Target, a bacterial addiction module antitoxin: MYTLLAKPAVEKDLYSINPKDLPALNEKIKSLMTQPRQSHTEKLRGTDGYRLRVGKYRILYEIDDKSKTVTVCKVLHRKEAYR

Starting binder, a nanobody (VHH): QVQLVESGGGLVQAGGSLRLSCAVSGRTFNVNAMGWFRQAPGKEREFVAGIDWRGGRTYVADSAKGRFTISRDNAKNSVYLQMDSLKPEDTALYYCAAGPLYAPALARLPESYDYWGQGTQVTVSS

Predicted complex (target, then binder):
Amino acid sequence: MYTLLAKPAVEKDLYSINPKDLPALNEKIKSLMTQPRQSHTEKLRGTDGYRLRVGKYRILYEIDDKSKTVTVCKVLHRKEAYR
Amino acid sequence: QVQLVESGGGLVQAGGSLRLSCAVSGRTFNVNAMGWFRQAPGKEREFVAGIDWRGGRTYVADSAKGRFTISRDNAKNSVYLQMDSLKPEDTALYYCAAGPLYAPALARLPESYDYWGQGTQVTVSS
């Protein structure tokens, strides 16, 4: 089971998100404690980073298996990325 | 299993102060967020303050800013809520809560917390 951390940038990302979508994001982030590599997880090329889709959002995170830590790095909204 | 026990509630005059304590015990290695919530009769449960257990960062709800301070004492496995300049509208049952991840936007959600205390009553008289 992994420990969850979030980078400071995630604070801004989450504040801009529609509050109705926060519970689903929260549940998916918490699931990374037991399943850091899920069937729909995409490993980002050339990095130790991973991406997980939650509806209109993408959760970018890193896995450190030695320390058993998942660090959430960004939460992206498709409409914001469109601009 | 994590156990949370609140204490320090009571009756206080408006303008007074109280310090709530939350003793944390059990298997706490995945506790990374602590929070205080309150619920008055006939109202929804309301976020009051949260703290990053590991990093010490805090977040206080707008209704309590400047009046309430959340803090921790790792040696005693305890979290505190210092409540100053109390108002009658602060009257409520105050709950301590613990969860696996600290992020201020998520700290307001009761669903972020897996463990809850039984609550301690704060009553502020005019």

The site combines the target's N-terminus and strand T3–A6 with a helical surface that includes V10, E11, L14, Y15, L22, N26, K30 and M33. The nanobody meets it mainly through CDR3, with additional contacts from F29 and N30 in CDR1 and R57 in CDR2. Numbering is sequential along each chain and follows no antibody scheme. All structures and outcomes are computational predictions, unconfirmed by experiment.

Each mutant carries replacements in the binder and is compared with the baseline, the best design up to that point.

## Mutant 1: A103→L

With A103→L, the modelled interface improves. Alanine only grazes target L14, whereas leucine rests against target A6, V10 and L14, probably filling a hydrophobic space between strand and helix. Binder P104 loses its contact with target Y15. This mutant becomes the baseline.

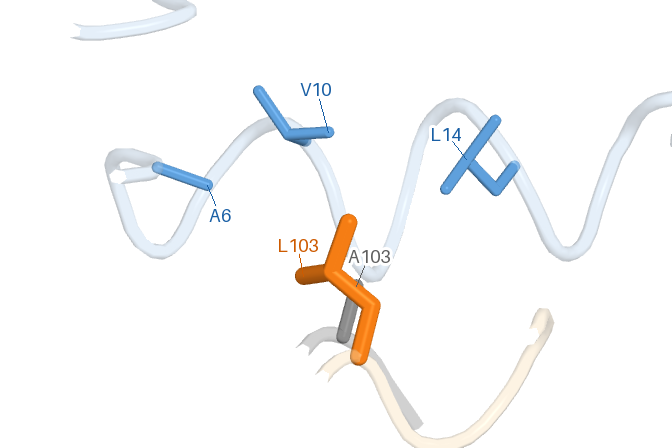
A103→L beside target A6, V10 and L14, with the old side chain gray, the new one orange and target residues blue. Each close-up shows one of several predicted models, with close polar atoms joined by dashes; only those that persist from model to model count as bonds in the text.

## Mutant 2: P104→R

P104→R gives a better predicted binder and is carried forward. Proline simply lies against target E11. Arginine makes a backbone hydrogen bond to that residue and settles against target Y15, hydrogen-bonding to it too. These polar links plausibly explain the gain. Binder L103 meanwhile trades target L14 for E11.

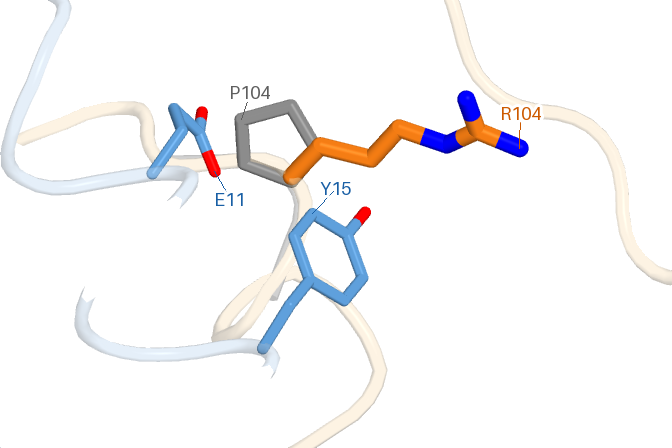
P104→R with target E11 and Y15.

## Mutant 3: E111→T, S112→F

When E111→T and S112→F are combined, the modelled interface deteriorates, so the baseline stays. Threonine keeps the backbone hydrogen bond to target K30 and adds a bond to target N26. Phenylalanine exchanges serine's hydrogen bond to target N26 for packing against target N26 and K30. Binder R104 also loses its bond to target Y15. Neither replacement can be blamed alone.

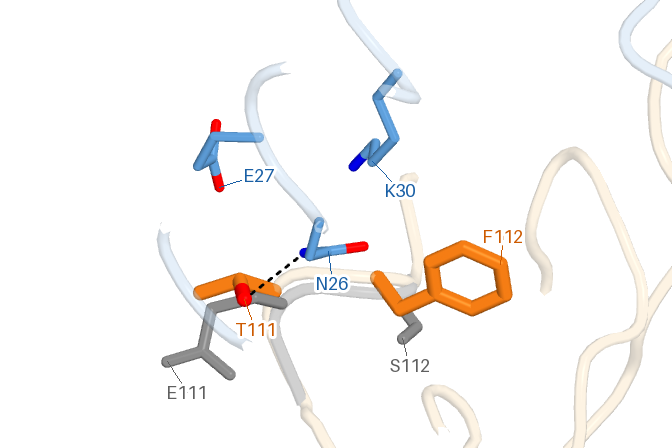
E111→T and S112→F near target N26, E27 and K30.

## Mutant 4: R104→L

R104→L makes a poorer predicted binder and is dropped. Leucine retains the backbone hydrogen bond to target E11 and leans on that residue, but no longer engages target Y15. Its side chain cannot form hydrogen bonds, which suggests that the polar link to the tyrosine matters.

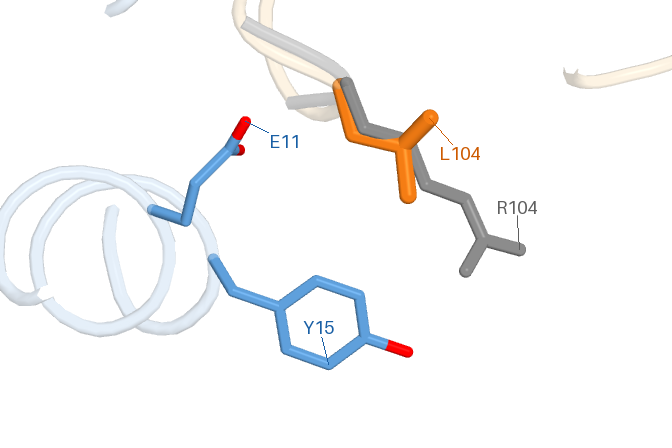
R104→L beside target E11 and Y15.

## Mutant 5: D114→V

After D114→V, the modelled interface deteriorates. Aspartate forms a salt bridge with target K30, while the uncharged valine hardly reaches it. The lost charge pair is the likely cost, although binder R104 also stops packing against target Y15. Aspartate stays.

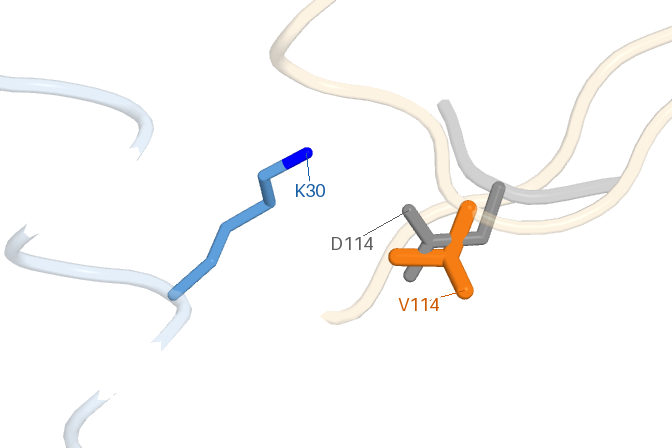
D114→V opposite target K30.

## Mutant 6: P100→I

P100→I yields a far poorer predicted binder and is discarded. Proline sits against target K30 and M33, but the mutant cannot be placed reliably on the target. Isoleucine is also nonpolar, so proline's compact ring or its restraint of the CDR3 backbone may be what counts.

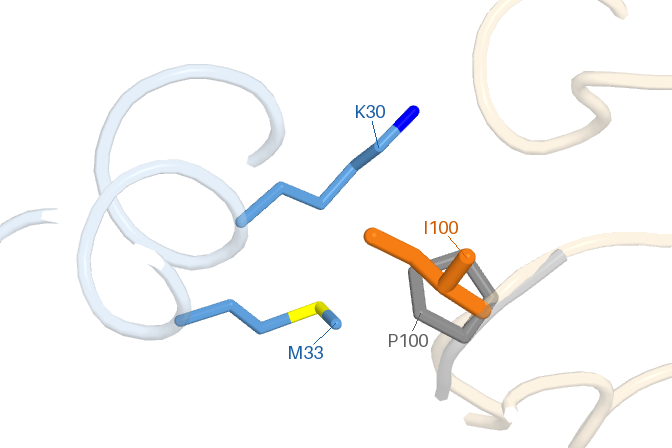
P100→I with target K30 and M33.

## Mutant 7: L103→H

With L103→H, the modelled interface deteriorates sharply. Leucine contacts target A6, V10 and E11, whereas histidine leaves no trustworthy arrangement of the complex to inspect. A polar ring probably suits this largely nonpolar patch badly. The baseline keeps leucine.

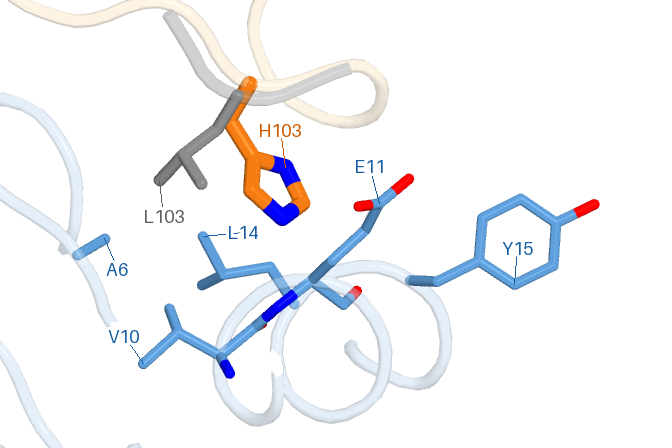
L103→H among target A6, V10, E11, L14 and Y15.

## Mutant 8: R104→E

R104→E leaves predicted binding essentially unchanged, and arginine is retained. Glutamate gives up the packing against target Y15 but preserves the hydrogen bond to it and the backbone bond to target E11. Since opposite charges fare alike and leucine falls short, hydrogen bonding appears more important here than charge.

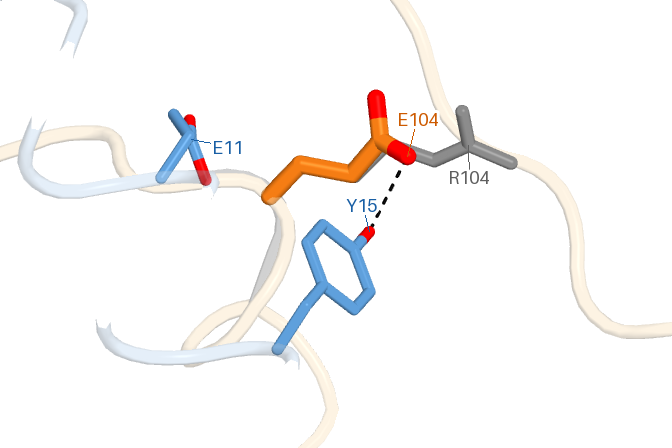
R104→E next to target E11 and Y15.

## Mutant 9: F29→T, L106→N

Together, F29→T and L106→N produce a much poorer predicted binder, and neither is kept. Binder F29 by now only brushes target T3, and threonine finds no lasting partner. Binder L106 nestles among target L14, L22 and N26, while asparagine offers just a hydrogen bond to the last. Binder R104 and A105 also lose packing against target Y15. Lost hydrophobic contact is a plausible cause, though the pair isolates neither replacement.

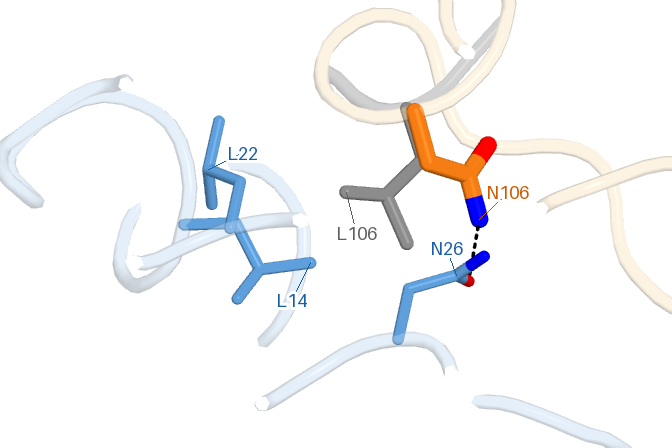
L106→N with target L14, L22 and N26.

## Mutant 10: L103→R

L103→R makes the modelled interface deteriorate severely and is rejected. No dependable binding geometry emerges, so arginine's contacts are unknown. Leucine's place beside target A6, V10 and E11 seems ill suited to a long, charged side chain, despite the nearby glutamate.

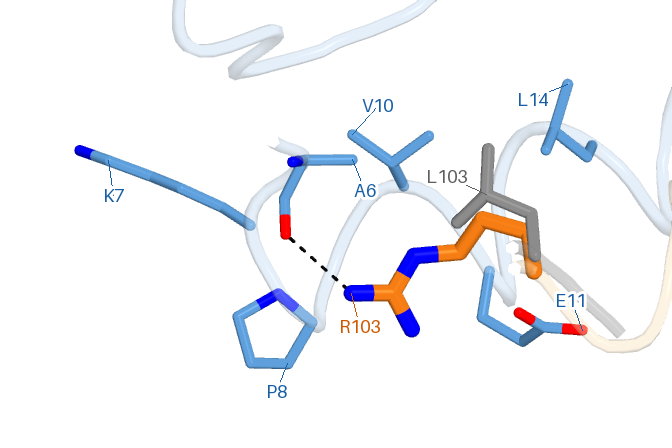
L103→R near target A6, K7, P8, V10, E11 and L14.

## Mutant 11: L103→Y

The L103→Y mutant is a far poorer predicted binder, and leucine again stays. The complex is too uncertain to show how tyrosine meets target A6, V10 and E11. Taken with alanine, histidine and arginine, this points to a space suited to a medium-sized aliphatic side chain.

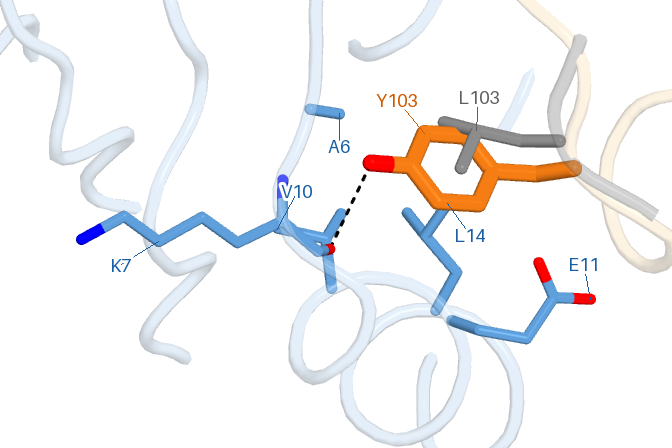
L103→Y amid target A6, K7, V10, E11 and L14.

## Mutant 12: L106→H, S112→R

With L106→H and S112→R, the modelled interface deteriorates greatly, and both are dropped. They remove the leucine lying against target L14, L22 and N26 and the serine bonded to target N26. Added polarity or bulk could be responsible, but the mutant has no reliable placement and the effects cannot be separated.

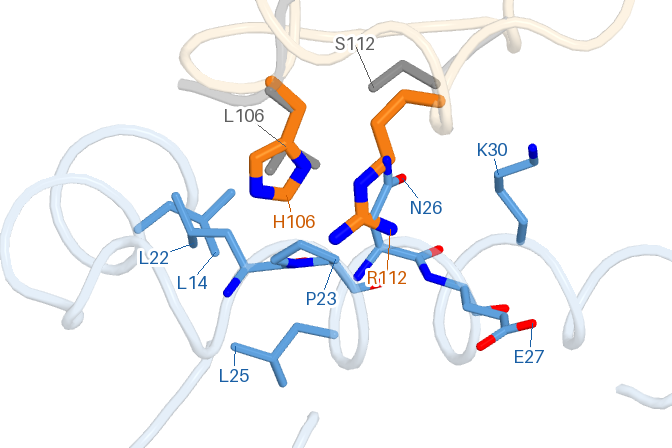
L106→H and S112→R laid onto the earlier design's pose, near target L14, L22, N26 and K30.

## Mutant 13: L106→S

L106→S alone gives a much poorer predicted binder and is not adopted. How it would sit on the target is unresolved. Small, polar serine presumably cannot cover target L14 and L22 as leucine does, in keeping with the results for the asparagine and histidine mutants at this position.

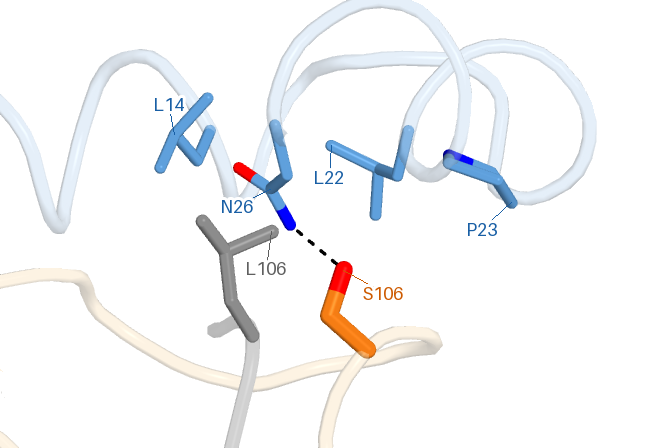
L106→S facing target L14, L22, P23 and N26.

## Mutant 14: L101→F

Under L101→F, the modelled interface holds about level, and the baseline stands. Leucine lies along target L4 and L5, while phenylalanine touches target L4, I29 and K30. Packing is lost between binder N30 and target M33, and between binder R104 and target Y15. The gains and losses may cancel.

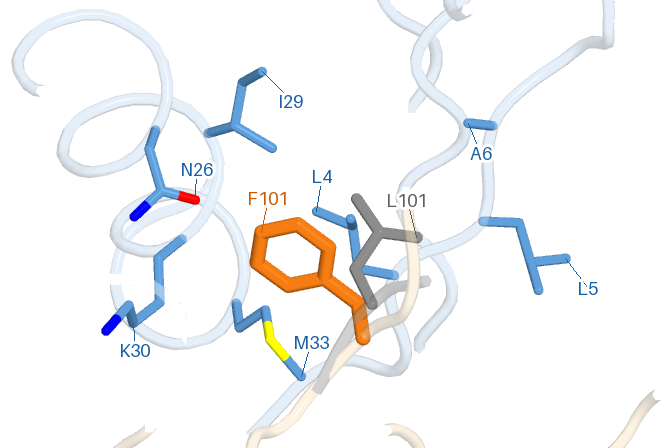
L101→F with target L4, L5, I29, K30 and M33.

## Mutant 15: F29→V, L101→R

Pairing F29→V with L101→R results in a far poorer predicted binder, which is set aside. Its contacts cannot be assigned with confidence. In the baseline, binder F29 is marginal while L101 covers target L4 and L5, so charge against that hydrophobic strand is the likelier problem, although neither replacement is tested alone.

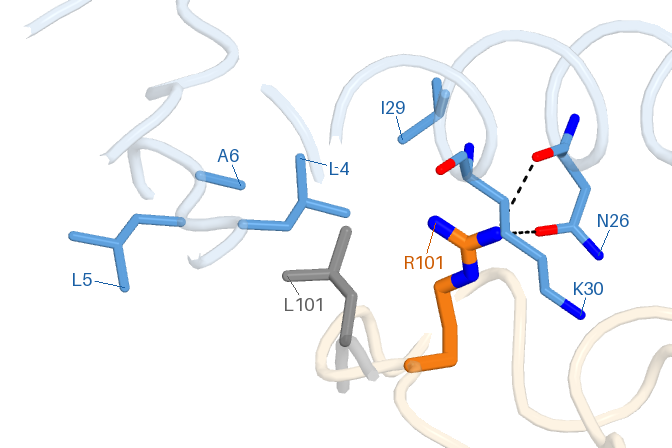
L101→R beside target L4, L5, A6, I29 and K30.

## Mutant 16: R57→S, E111→G

With R57→S and E111→G, the modelled interface improves, and both enter the baseline. Binder R57, initially salt-bridged to target E11, only skims it by this stage, and serine makes no persistent contact. Glycine keeps glutamate's backbone hydrogen bond to target K30. The contacts do not explain the gain or show which replacement supplies it.

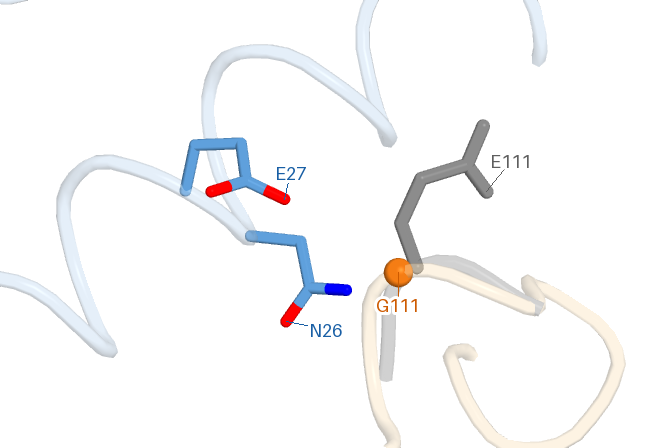
E111→G near target N26 and E27.

## Mutant 17: N30→R, R104→P

N30→R plus the reversion R104→P makes a poorer predicted binder, so neither is retained. Binder position 30 shifts from target M33 to M1. Proline touches target E11 but forfeits the hydrogen bonds to target E11 and Y15. Binder L103 also loses target E11, and binder A105 loses target Y15. This fits the earlier advantage of R104, though N30→R may contribute.

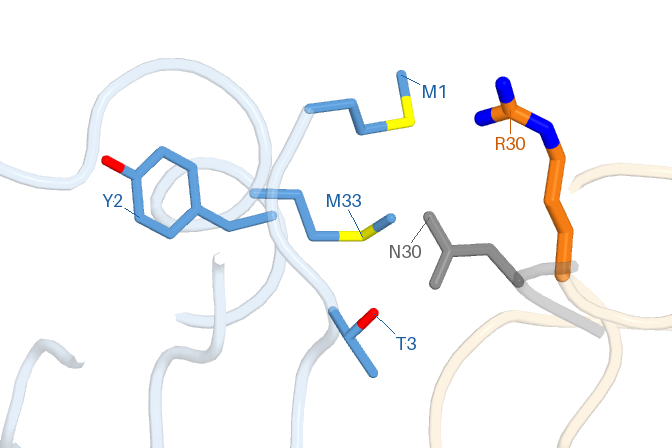
N30→R with target M1, Y2, T3 and M33.

## Mutant 18: A105→D, G111→H

When A105→D accompanies G111→H, the modelled interface deteriorates, and the pair is dropped. Alanine fits against target L14 and Y15, with a backbone hydrogen bond to target E11. Of these, aspartate keeps only target L14, and it bonds to the backbone of target Y15. Histidine adds contact with target E27. Binder R104 loses its hold on target Y15, which may outweigh new packing by binder L103 and L109.

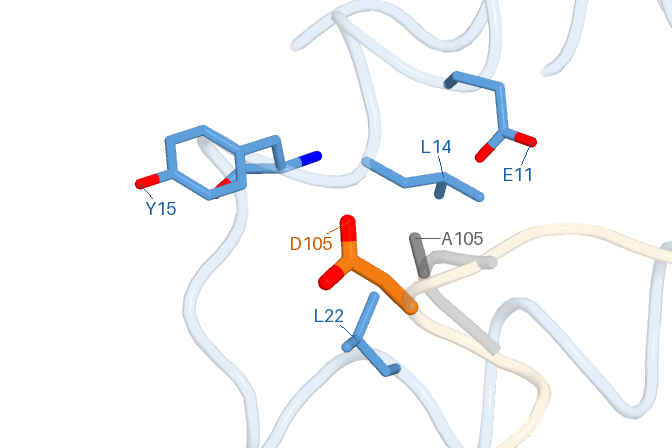
A105→D among target E11, L14, Y15 and L22.

## Mutant 19: G111→H

G111→H by itself is a poorer predicted binder, so glycine remains. Histidine preserves the backbone bond to target K30 and reaches target E27, but binder L109 loses contact with target P23. Glycine's small size or flexibility may help the loop settle. Because histidine alone is costly, the previous result cannot be pinned on A105→D.

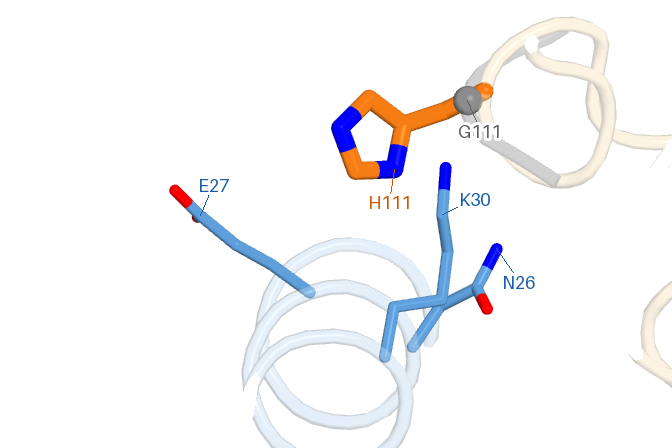
G111→H beside target N26, E27 and K30.

## Final design

The best design carries R57→S, A103→L, P104→R and E111→G. It is a far better predicted binder than the starting nanobody, and its interface is modelled with confidence.

Final sequence: QVQLVESGGGLVQAGGSLRLSCAVSGRTFNVNAMGWFRQAPGKEREFVAGIDWRGGSTYVADSAKGRFTISRDNAKNSVYLQMDSLKPEDTALYYCAAGPLYLRALARLPGSYDYWGQGTQVTVSS

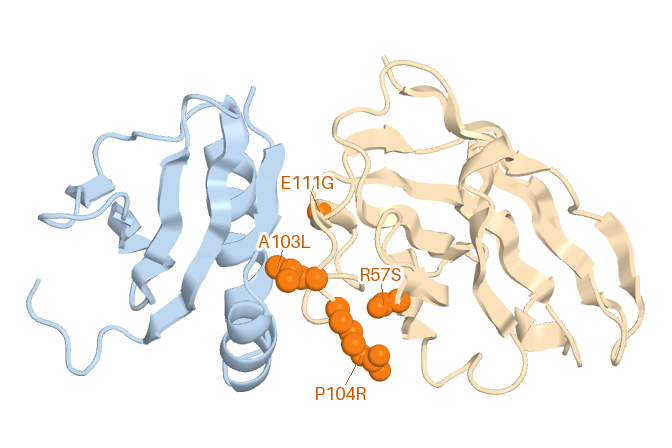
The whole final complex, with the target pale blue, the binder pale orange and side chains that differ from the start as orange spheres.

## What this target wants

The predictions favor a CDR3 with a hydrophobic center: P100 against target K30 and M33, leucine or phenylalanine at 101 beside target L4, L103 against target A6 and V10, and L106 against target L14 and L22. Binder A105 and L109 extend this surface toward target Y15 and P23.

Around that center, they favor a hydrogen-bonding side chain at 104 for target Y15, with arginine and glutamate serving about equally, and D114 to pair with target K30. Binder S112 bonds to target N26, and position 111 makes a backbone bond to target K30 for which glycine suffices. The gain with G111 is seen only alongside S57.

The predictions argue most strongly against histidine, arginine or tyrosine at 103, polar residues at 106 and isoleucine at 100. Arginine at 101 is also suspect, though tested only in a pair. Smaller penalties follow nonpolar residues at 104, valine at 114 and histidine at 111.